A phenylalanine on a loop of the target, a CRP/FNR family anaerobic regulatory protein from Bacillota, offers its ring to a cluster of side chains from a 122-residue nanobody. Nothing here has been measured: structures and outcomes alike are computed predictions.

The target sequence is: MDIVTLRKFSLFKDLREVDLRRIASILKTRSFFKGDVLFSEGAAGLGVWLVIQGSVKLIKMDASGREQLLKVVQQNEFFSEVVLFDGGNYPATAIASSAGIAVVLYNSDAKALIHDHPELAWHFLHILSTRLRTAQDRIRILCATDVTSKLAAILLHVAREQKSTVLTLGRQDVANMAGVARETVSRILTSFAEQGYIELGRNKISLLNQKHLSLVALEHD

The starting nanobody is: QVQLVESGGGLVQAGGSLRLSCAASGRTFSIQNMGWFRQAPGKERDIVAAIHTRTGETYYADSVKGRFTISRDNAKNTVYLQMNSLKPEDTAVYYCNANLGDGSSGFWGDSWGQGTQVTVSS

Structure prediction before any mutation:
Amino acid sequence: MDIVTLRKFSLFKDLREVDLRRIASILKTRSFFKGDVLFSEGAAGLGVWLVIQGSVKLIKMDASGREQLLKVVQQNEFFSEVVLFDGGNYPATAIASSAGIAVVLYNSDAKALIHDHPELAWHFLHILSTRLRTAQDRIRILCATDVTSKLAAILLHVAREQKSTVLTLGRQDVANMAGVARETVSRILTSFAEQGYIELGRNKISLLNQKHLSLVALEHD
Amino acid sequence: QVQLVESGGGLVQAGGSLRLSCAASGRTFSIQNMGWFRQAPGKERDIVAAIHTRTGETYYADSVKGRFTISRDNAKNTVYLQMNSLKPEDTAVYYCNANLGDGSSGFWGDSWGQGTQVTVSS
């Protein structure tokens, strides 16, 4: 694995080159194609996954069998780190959204790495704390009673996660996140576009006016 | 276990062609994807191309798209990389890779070949 590529991960960016070469030697590579299941909810938690190229969806099935989209993991992001620390099974299903490459750092290797580099534990704690705050915000969004407000809040939430005003997100993905029909999402997103709040593209949503989206997101009834 | 053996590397002039082969042996039924990676001197190992065993869907790095073709002979458990219009920047050790198992069962892994040298002279 290329050490320049590893430095793109915030977890590894401050490590010395010799340490990055050691990490590169222990990572296990997996290519994937759109629709491939990388791991299933409930399967044995083997390690932390890092997206080198492409994107991955994290989903859960609700009691009705409907897919709930938790997150779209982008290039240079890692996921499933909870299994390293709690020793549990994978808490969600990971499905490839595109062709790409991922690497896996197995739990035993990760523990040895943290033992040798305790500062990595602080990096993980920082990232986990940020993810906890994000999950609490997602709960607030799901508790919103108005679908229009919910969709506005979802777009702002994804923008914050992707650190971008151009979101890699399709209408079905928004529907899965909101727990509503895709037709409802299309109608409301078209209304946002007509009002100049967003611009719609193929699997892409550009936020043009975050202030107005924020006002819509704060409406409660 | 899966073992991978590459062959077909060598020295070729710019604009020339080479065909790499990767023969898989052992538990080959467990192979999900196969692919080619390359490592140039002083650089890290990067993906070149991959093929999905079941569907035949292919992936190519932008730097090789249109020039390289990956294919598989399922009967021989062999993957090929046809490299045309070779450039000096294609000079590297080329490694075969196989991704094993599936994620739904909780088992998966990978296997690597020993590598074959490709040198493109100007």
């Amino acid at each position: 694995m290329d050490i320049v590529t590893l430095r793109k991960f915030s977890l590894f960016k401050d490590l010395r080159e010799v340490d990055l070469r050691r990490i590169a030697s222990i990572l296990k590579t997996r290519s994937f194609f759109k629709g491939d299941v990388l791991f299933s909810e409930g399967a044995a938690g083997l390690g932390v996954w890092l997206v080198i190229q492409g994107s991955v969806k994290l989903i859960k099935m609700d009691a009705s069998g409907r897919e709930q989209l938790l997150k779209v993991v982008q290039q240079n992001e890692f996921f499933s780190e909870v299994v390293l620390f709690d020793g549990g099974n994978y808490p969600a299903t990971a499905i490839a959204s595109s062709a790409g490459i991922a690497v896996v750092l197995y739990n035993s290797d990760a523990k040895a790495l943290i033992h040798d580099h305790p500062e990595l534990a602080w990096h993980f704690l920082h990232i986990l704390s940020t993810r906890l705050r994000t999950a609490q915000d997602r709960i607030r969004i799901l508790c919103a009673t108005d679908v229009t407000s919910k969709l506005a809040a979802i777009l702002l939430h994804v923008a914050r996660e992707q650190k971008s005003t151009v979101l890699t997100l399709g209408r079905q993905d928004v529907a899965n996140m909101a727990g509503v029909a895709r037709e409802t999402v299309s109608r409301i997103l078209t209304s946002f576009a007509e009002q100049g709040y967003i611009e719609l593209g193929r699997n892409k949503i550009s936020l043009l006016n975050q202030k107005h989206l924020s006002l819509v997101a704060l409406e409660h009834d | 276990q899966v073992q991978l053996v590459e062959s077909g590397g060598g020295l070729v002039q710019a604009g020339g062609s080479l065909r790499l082969s990767c023969a898989a042996s052992g538990r080959t039924f467990s192979i999900q994807n196969m692919g080619w990676f390359r490592q140039a001197p002083g650089k890290e190992r990067d993906i070149v191309a991959a093929i999905h065993t079941r569907t035949g869907e292919t992936y190519y790095a932008d730097s090789v798209k249109g020039r390289f073709t990956i294919s598989r002979d399922n009967a021989k458990n062999t993957v090929y990389l046809q490299m045309n219009s070779l450039k000096p920047e294609d000079t590297a050790v080329y490694y075969c890779n196989a991704n094993l198992g599936d994620g739904s069962s909780g088992f998966w892994g990978d296997s690597w070949g020993q590598g074959t040298q490709v040198t493109v002279s100007s």

Numbering runs sequentially along each chain and follows no antibody scheme. The phenylalanine is target F33, and around it lie the binder's N33 from CDR1 and H52, E57 and Y59 from CDR2. CDR3 meets the neighbouring target strand at T29, R30 and S31, while framework residues F37 and I47 rest on target T29 and I101, respectively. This design is the initial running best.

The first candidate carries I51D, at a CDR2 isoleucine that only grazes target F33. If tested, it should come out far behind the running best. No reliable binding pose emerges. So faint a contact cannot explain the loss; the charge may instead disturb the nonpolar packing that supports CDR2.

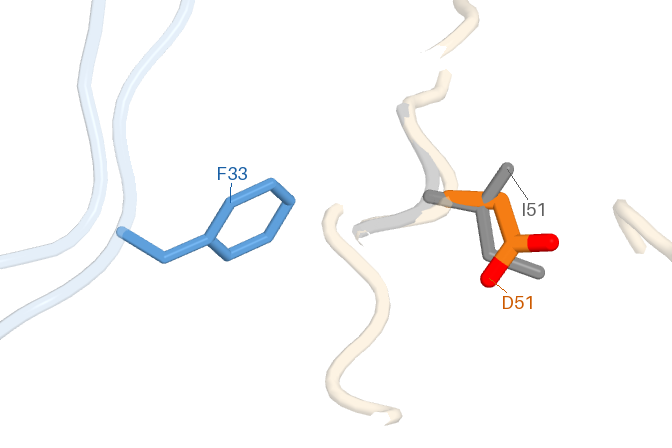
I51D is overlaid on the earlier pose near target F33, with the old side chain gray, the new one orange and the target blue. Throughout, dashed lines are the polar contacts of just the one model drawn; the text follows the consensus of the predictions, so the two can differ.

E57N replaces a CDR2 glutamate that lies against target F33. Its predicted effect is to weaken binding greatly. The nanobody can no longer be placed with confidence, perhaps because asparagine lacks the reach or the charge of glutamate.

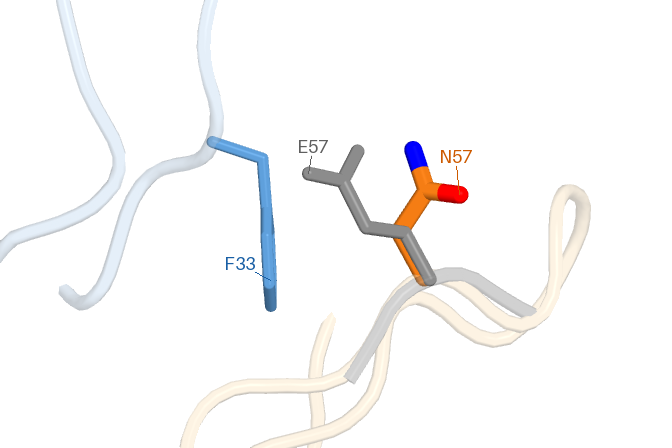
E57N is overlaid on the earlier pose beside target F33.

N99D/G103S alters CDR3, where N99 leans on target R30 and hydrogen-bonds to S31 and the backbone of T29 and S31, while G103 skims target V37 to S40 and A43. The modelled interaction suffers badly, leaving no dependable pose. Aspartate cannot donate hydrogen bonds as asparagine does, a plausible cause, although this candidate does not separate the edits.

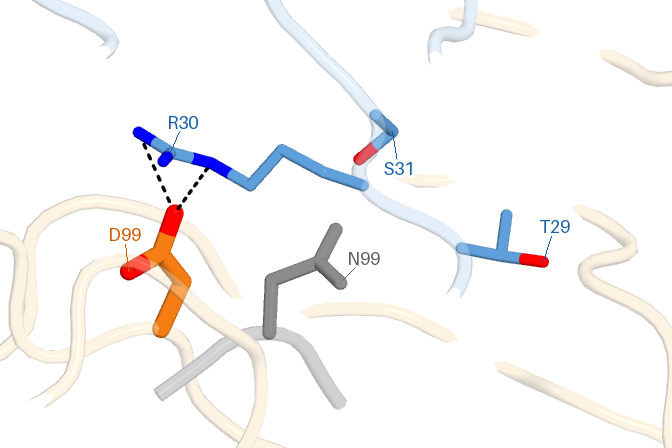
N99D is shown with target T29, R30 and S31.

E57F/S104N changes the glutamate on target F33 along with a CDR3 serine that brushes target V37 and S40. The pair is likely to be highly detrimental to binding. The complex has no convincing arrangement. Together with E57N, this suggests that glutamate suits position 57, though S104N may share the blame.

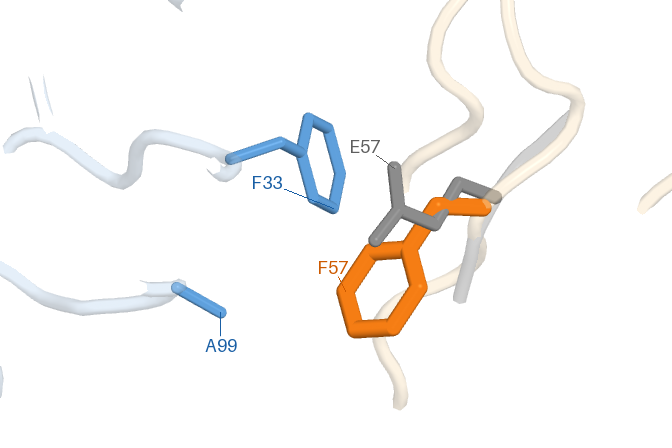
E57F is shown with target F33 and A99.

In N33I/L100D, the original asparagine touches target F33 and hydrogen-bonds to the backbone of S31, while the leucine hardly reaches target R30. The computed verdict is severe impairment, with the pose unresolved. Either the loss of a polar amide or a new charge at a nonpolar position could be responsible.

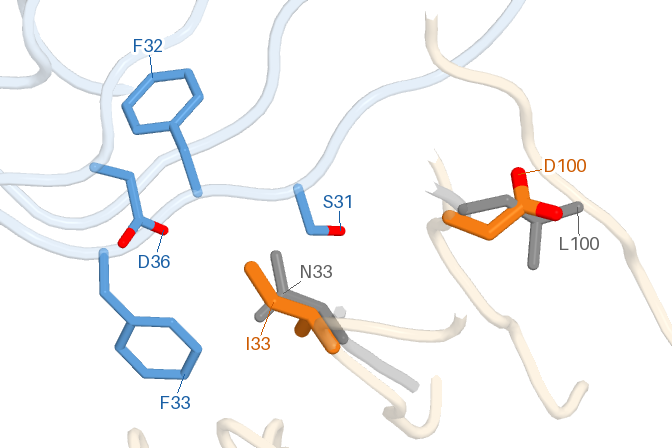
N33I/L100D is shown with target S31, F32, F33 and D36.

G103S/D110S edits CDR3 residues at the fringe of the interface, the glycine near the target loop around L38 and the aspartate near target T29. In a test, this candidate should trail the running best by a wide margin. It yields no trustworthy pose, and the slight original contacts do not explain why.

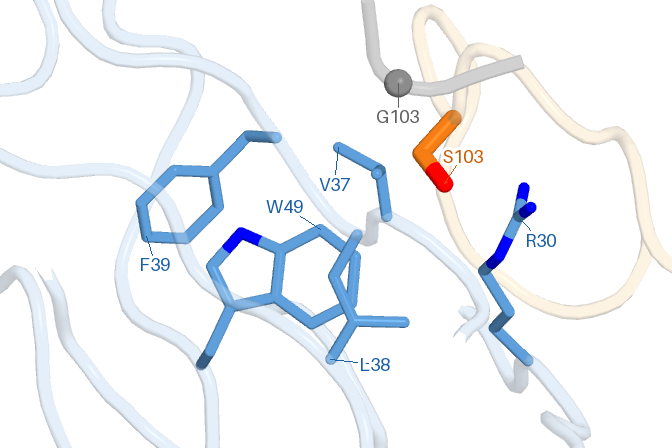
G103S is overlaid on the earlier pose near target R30, V37, L38, F39 and W49.

Y59M replaces a CDR2 tyrosine that rests on target F33 and Q53 and hydrogen-bonds to the latter. The edit is predicted to strengthen binding, and the candidate becomes the running best. The pose shifts, with methionine settling against target S31, F33, G100 and I101. In CDR3, S105 and F107 gain backbone hydrogen bonds to target S40 and L38, while W108 leaves target R30 and W49. A flexible, nonpolar side chain probably fits beside F33 better than a rigid ring.

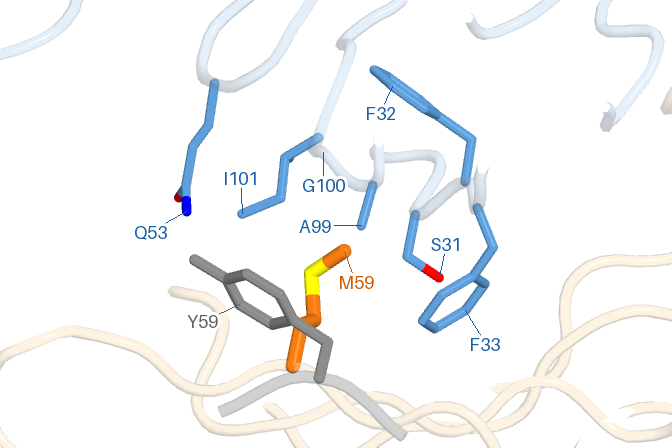
Y59M is shown with target S31, F33, Q53, G100 and I101.

On this new background, G109W puts a large ring in place of a CDR3 glycine that grazes target R30. The interaction is expected to suffer. The tryptophan finds no lasting partner, and although binder W108 regains its contacts, hydrogen bonds from N99 to target S31 and from S105 to target S40 disappear. The ring seems to rearrange the loop without contributing anything itself.

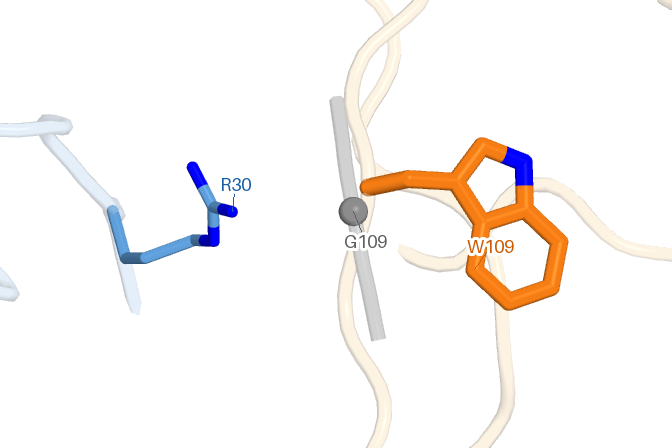
G109W is shown with target R30.

N99Y/G109L changes the same glycine together with the asparagine that lies on target R30 and hydrogen-bonds to S31. The pair is likely to benefit binding, and both edits join Y59M in the running best. Y99 lies against target R30 and hydrogen-bonds to it, while L109 only brushes target K28. The backbones of binder Y60 and D62 gain bonds to target Q53, and I47 meets target T29, though bonds to target S31, D36 and S40 are lost. Tyrosine offers arginine both a flat face and a hydroxyl, which may explain the gain, but neither edit is tried alone.

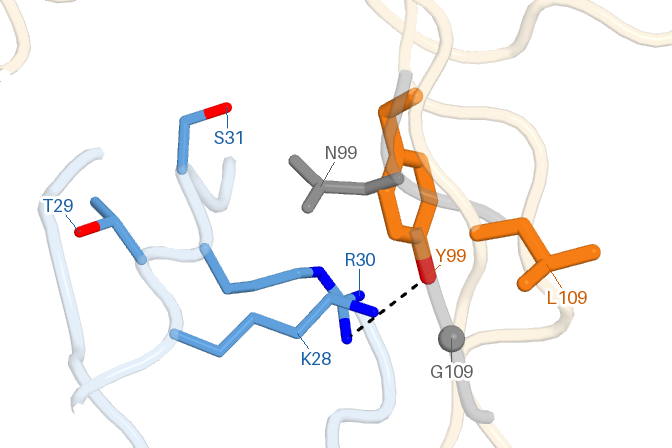
N99Y/G109L is shown with target K28, T29, R30 and S31.

G103S now appears by itself, at a glycine in glancing contact with target R30 and V37 to F39. The predicted verdict is essentially no change, so the running best stands. Serine makes no persistent contact. Binder S105 picks up target L46 and Y90 as F107 loses target L46 and W108 loses target W49, changes that may cancel. This hints that N99D and D110S drove the earlier losses, although the background differs.

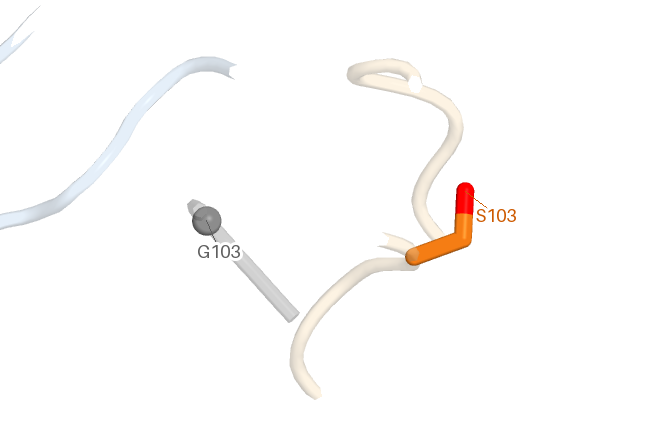
G103S is shown with the old binder laid onto the new pose and no target residue close enough to draw.

M59Y restores tyrosine where methionine now touches target F33, A99, G100 and I101. If tested, it should fall far behind the running best. Tyrosine recovers its hydrogen bond to target Q53, but binder Y60 and D62 lose theirs, and I47 parts from target T29. The ring apparently keeps the neighbouring framework from seating closely.

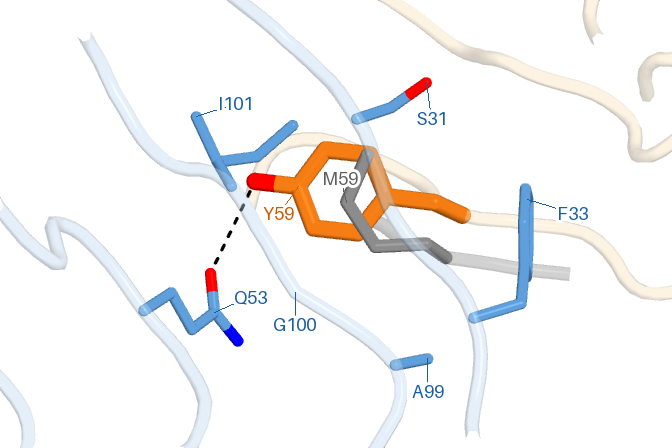
M59Y is shown with target F33, Q53, A99, G100 and I101.

S105Y enlarges a CDR3 serine that lightly touches target A43, L46 and Y90. Its computed effect is to weaken binding. Tyrosine merely grazes A43, while binder M59 loses target A99, F107 loses target L46, and W108 loses its backbone bond to target K28. The added bulk probably displaces useful contacts.

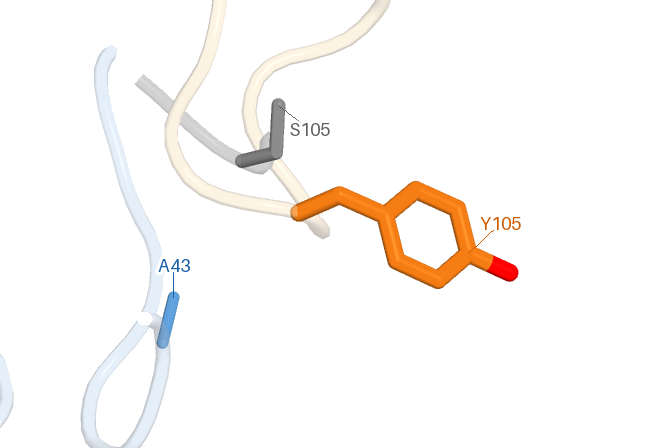
S105Y is shown with target A43.

W108Y changes a CDR3 tryptophan that nestles among target K28, R30, W49 and V104 and bonds to K28 through its backbone. The predicted interaction suffers greatly. Of those partners, tyrosine keeps only R30, and new contacts from binder A50 and M59 do not compensate. This part of the target appears to need the broader indole ring.

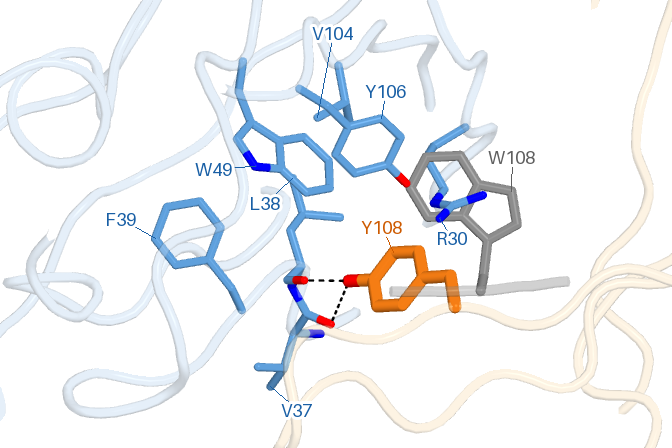
W108Y is shown with target R30, L38, W49, V104 and Y106.

M59P/F107L replaces the methionine beside target F33 and I101 and the CDR3 phenylalanine resting on target L46. It is likely to be very detrimental to binding, and no credible pose is found. Proline lacks methionine's reach and constrains the backbone, though the leucine could also contribute.

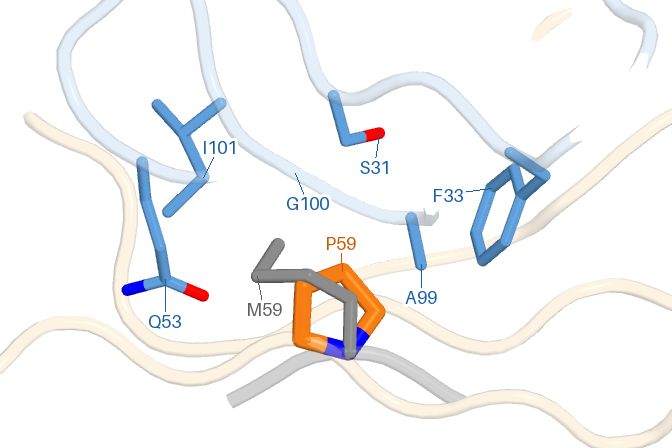
M59P is shown with target F33, Q53, A99, G100 and I101.

H52M/T58L alters CDR2, where histidine presses on target F33 and threonine skims target F33 and A99. The modelled verdict is major impairment. The new side chains keep much the same contacts, yet in CDR3, F107 leaves target L46 and W108 leaves target K28. Local contacts do not explain this, and neither edit can be singled out.

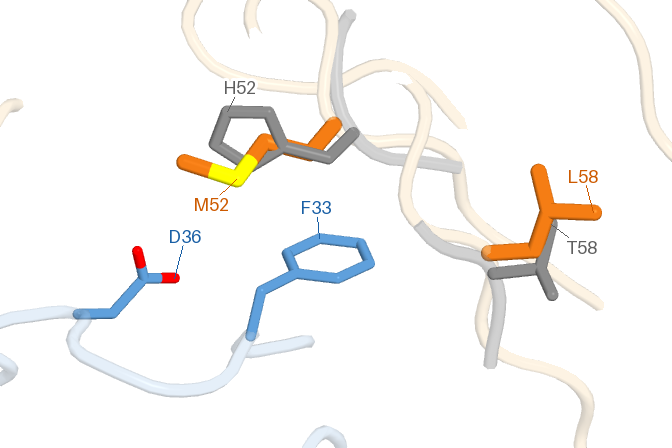
H52M/T58L is shown with target F33 and D36.

F107W enlarges the ring that sits on target L46. In a test, it should finish about level with the running best, which keeps its phenylalanine. Tryptophan only brushes L46, suggesting that close packing here is not essential.

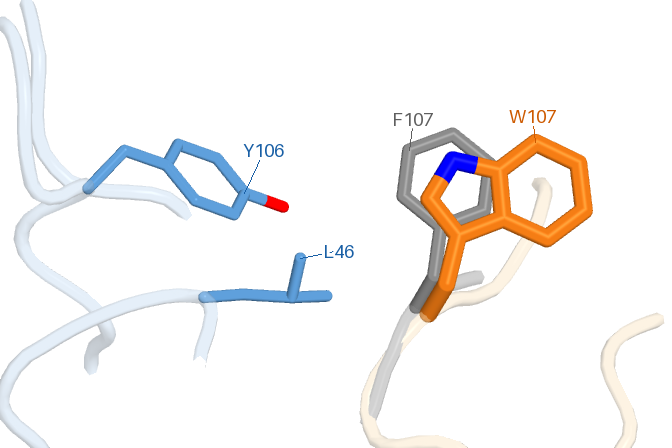
F107W is shown with target L46 and Y106.

S105P/G106S changes the serine near target A43, L46 and Y90 and a glycine whose backbone hydrogen-bonds to that of target L38. The expected effect is weaker binding. Proline gains contact with target F39, but S106 only grazes target L46, and both the L38 bond and the backbone bond from binder S104 to target S40 vanish. A less pliable loop may be unable to align with the target's main chain.

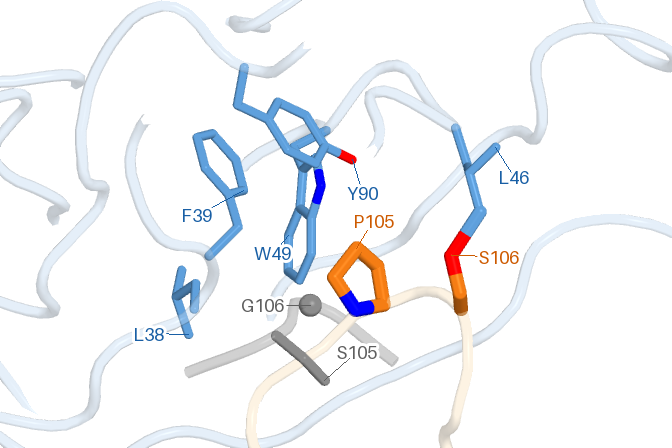
S105P/G106S is shown with target L38, F39, L46, W49 and Y90, with the old binder laid onto the new pose.

The best design overall carries Y59M/N99Y/G109L. Its interface is modelled with confidence, and it is predicted to bind far better than the start.

Its sequence is: QVQLVESGGGLVQAGGSLRLSCAASGRTFSIQNMGWFRQAPGKERDIVAAIHTRTGETMYADSVKGRFTISRDNAKNTVYLQMNSLKPEDTAVYYCNAYLGDGSSGFWLDSWGQGTQVTVSS

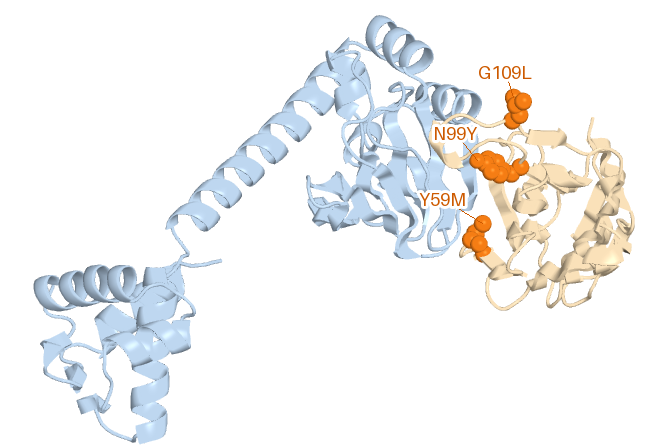
The final complex is shown with the target pale blue, the binder pale orange and the side chains of Y59M/N99Y/G109L as orange spheres.

The predictions favor a binder that holds both target F33 and the surface around target R30. At F33, they prefer a flexible, nonpolar methionine at binder position 59, with N33, H52 and E57 retained around the ring and I51 kept nearby. At R30, they favor tryptophan at binder position 108, broad enough to reach target K28, W49 and V104 too, and a hydrogen-bonding tyrosine at 99, seen only alongside leucine at 109. Backbone hydrogen bonds complete the interface, from binder Y60 and D62 to target Q53 and from binder S104 and G106 to target S40 and L38.

In the binder, serine at 103 and tryptophan at 107 appear tolerated but bring no gain. The predictions argue against aspartate at 51, replacing the glutamate at 57, tyrosine at 59, a smaller ring at 108, bulky aromatics at 105 or 109, and stiffening the loop at 105 and 106 together. Several unfavorable edits keep or gain a local contact while costing others elsewhere, so each side chain is best judged by its effect on the whole interface.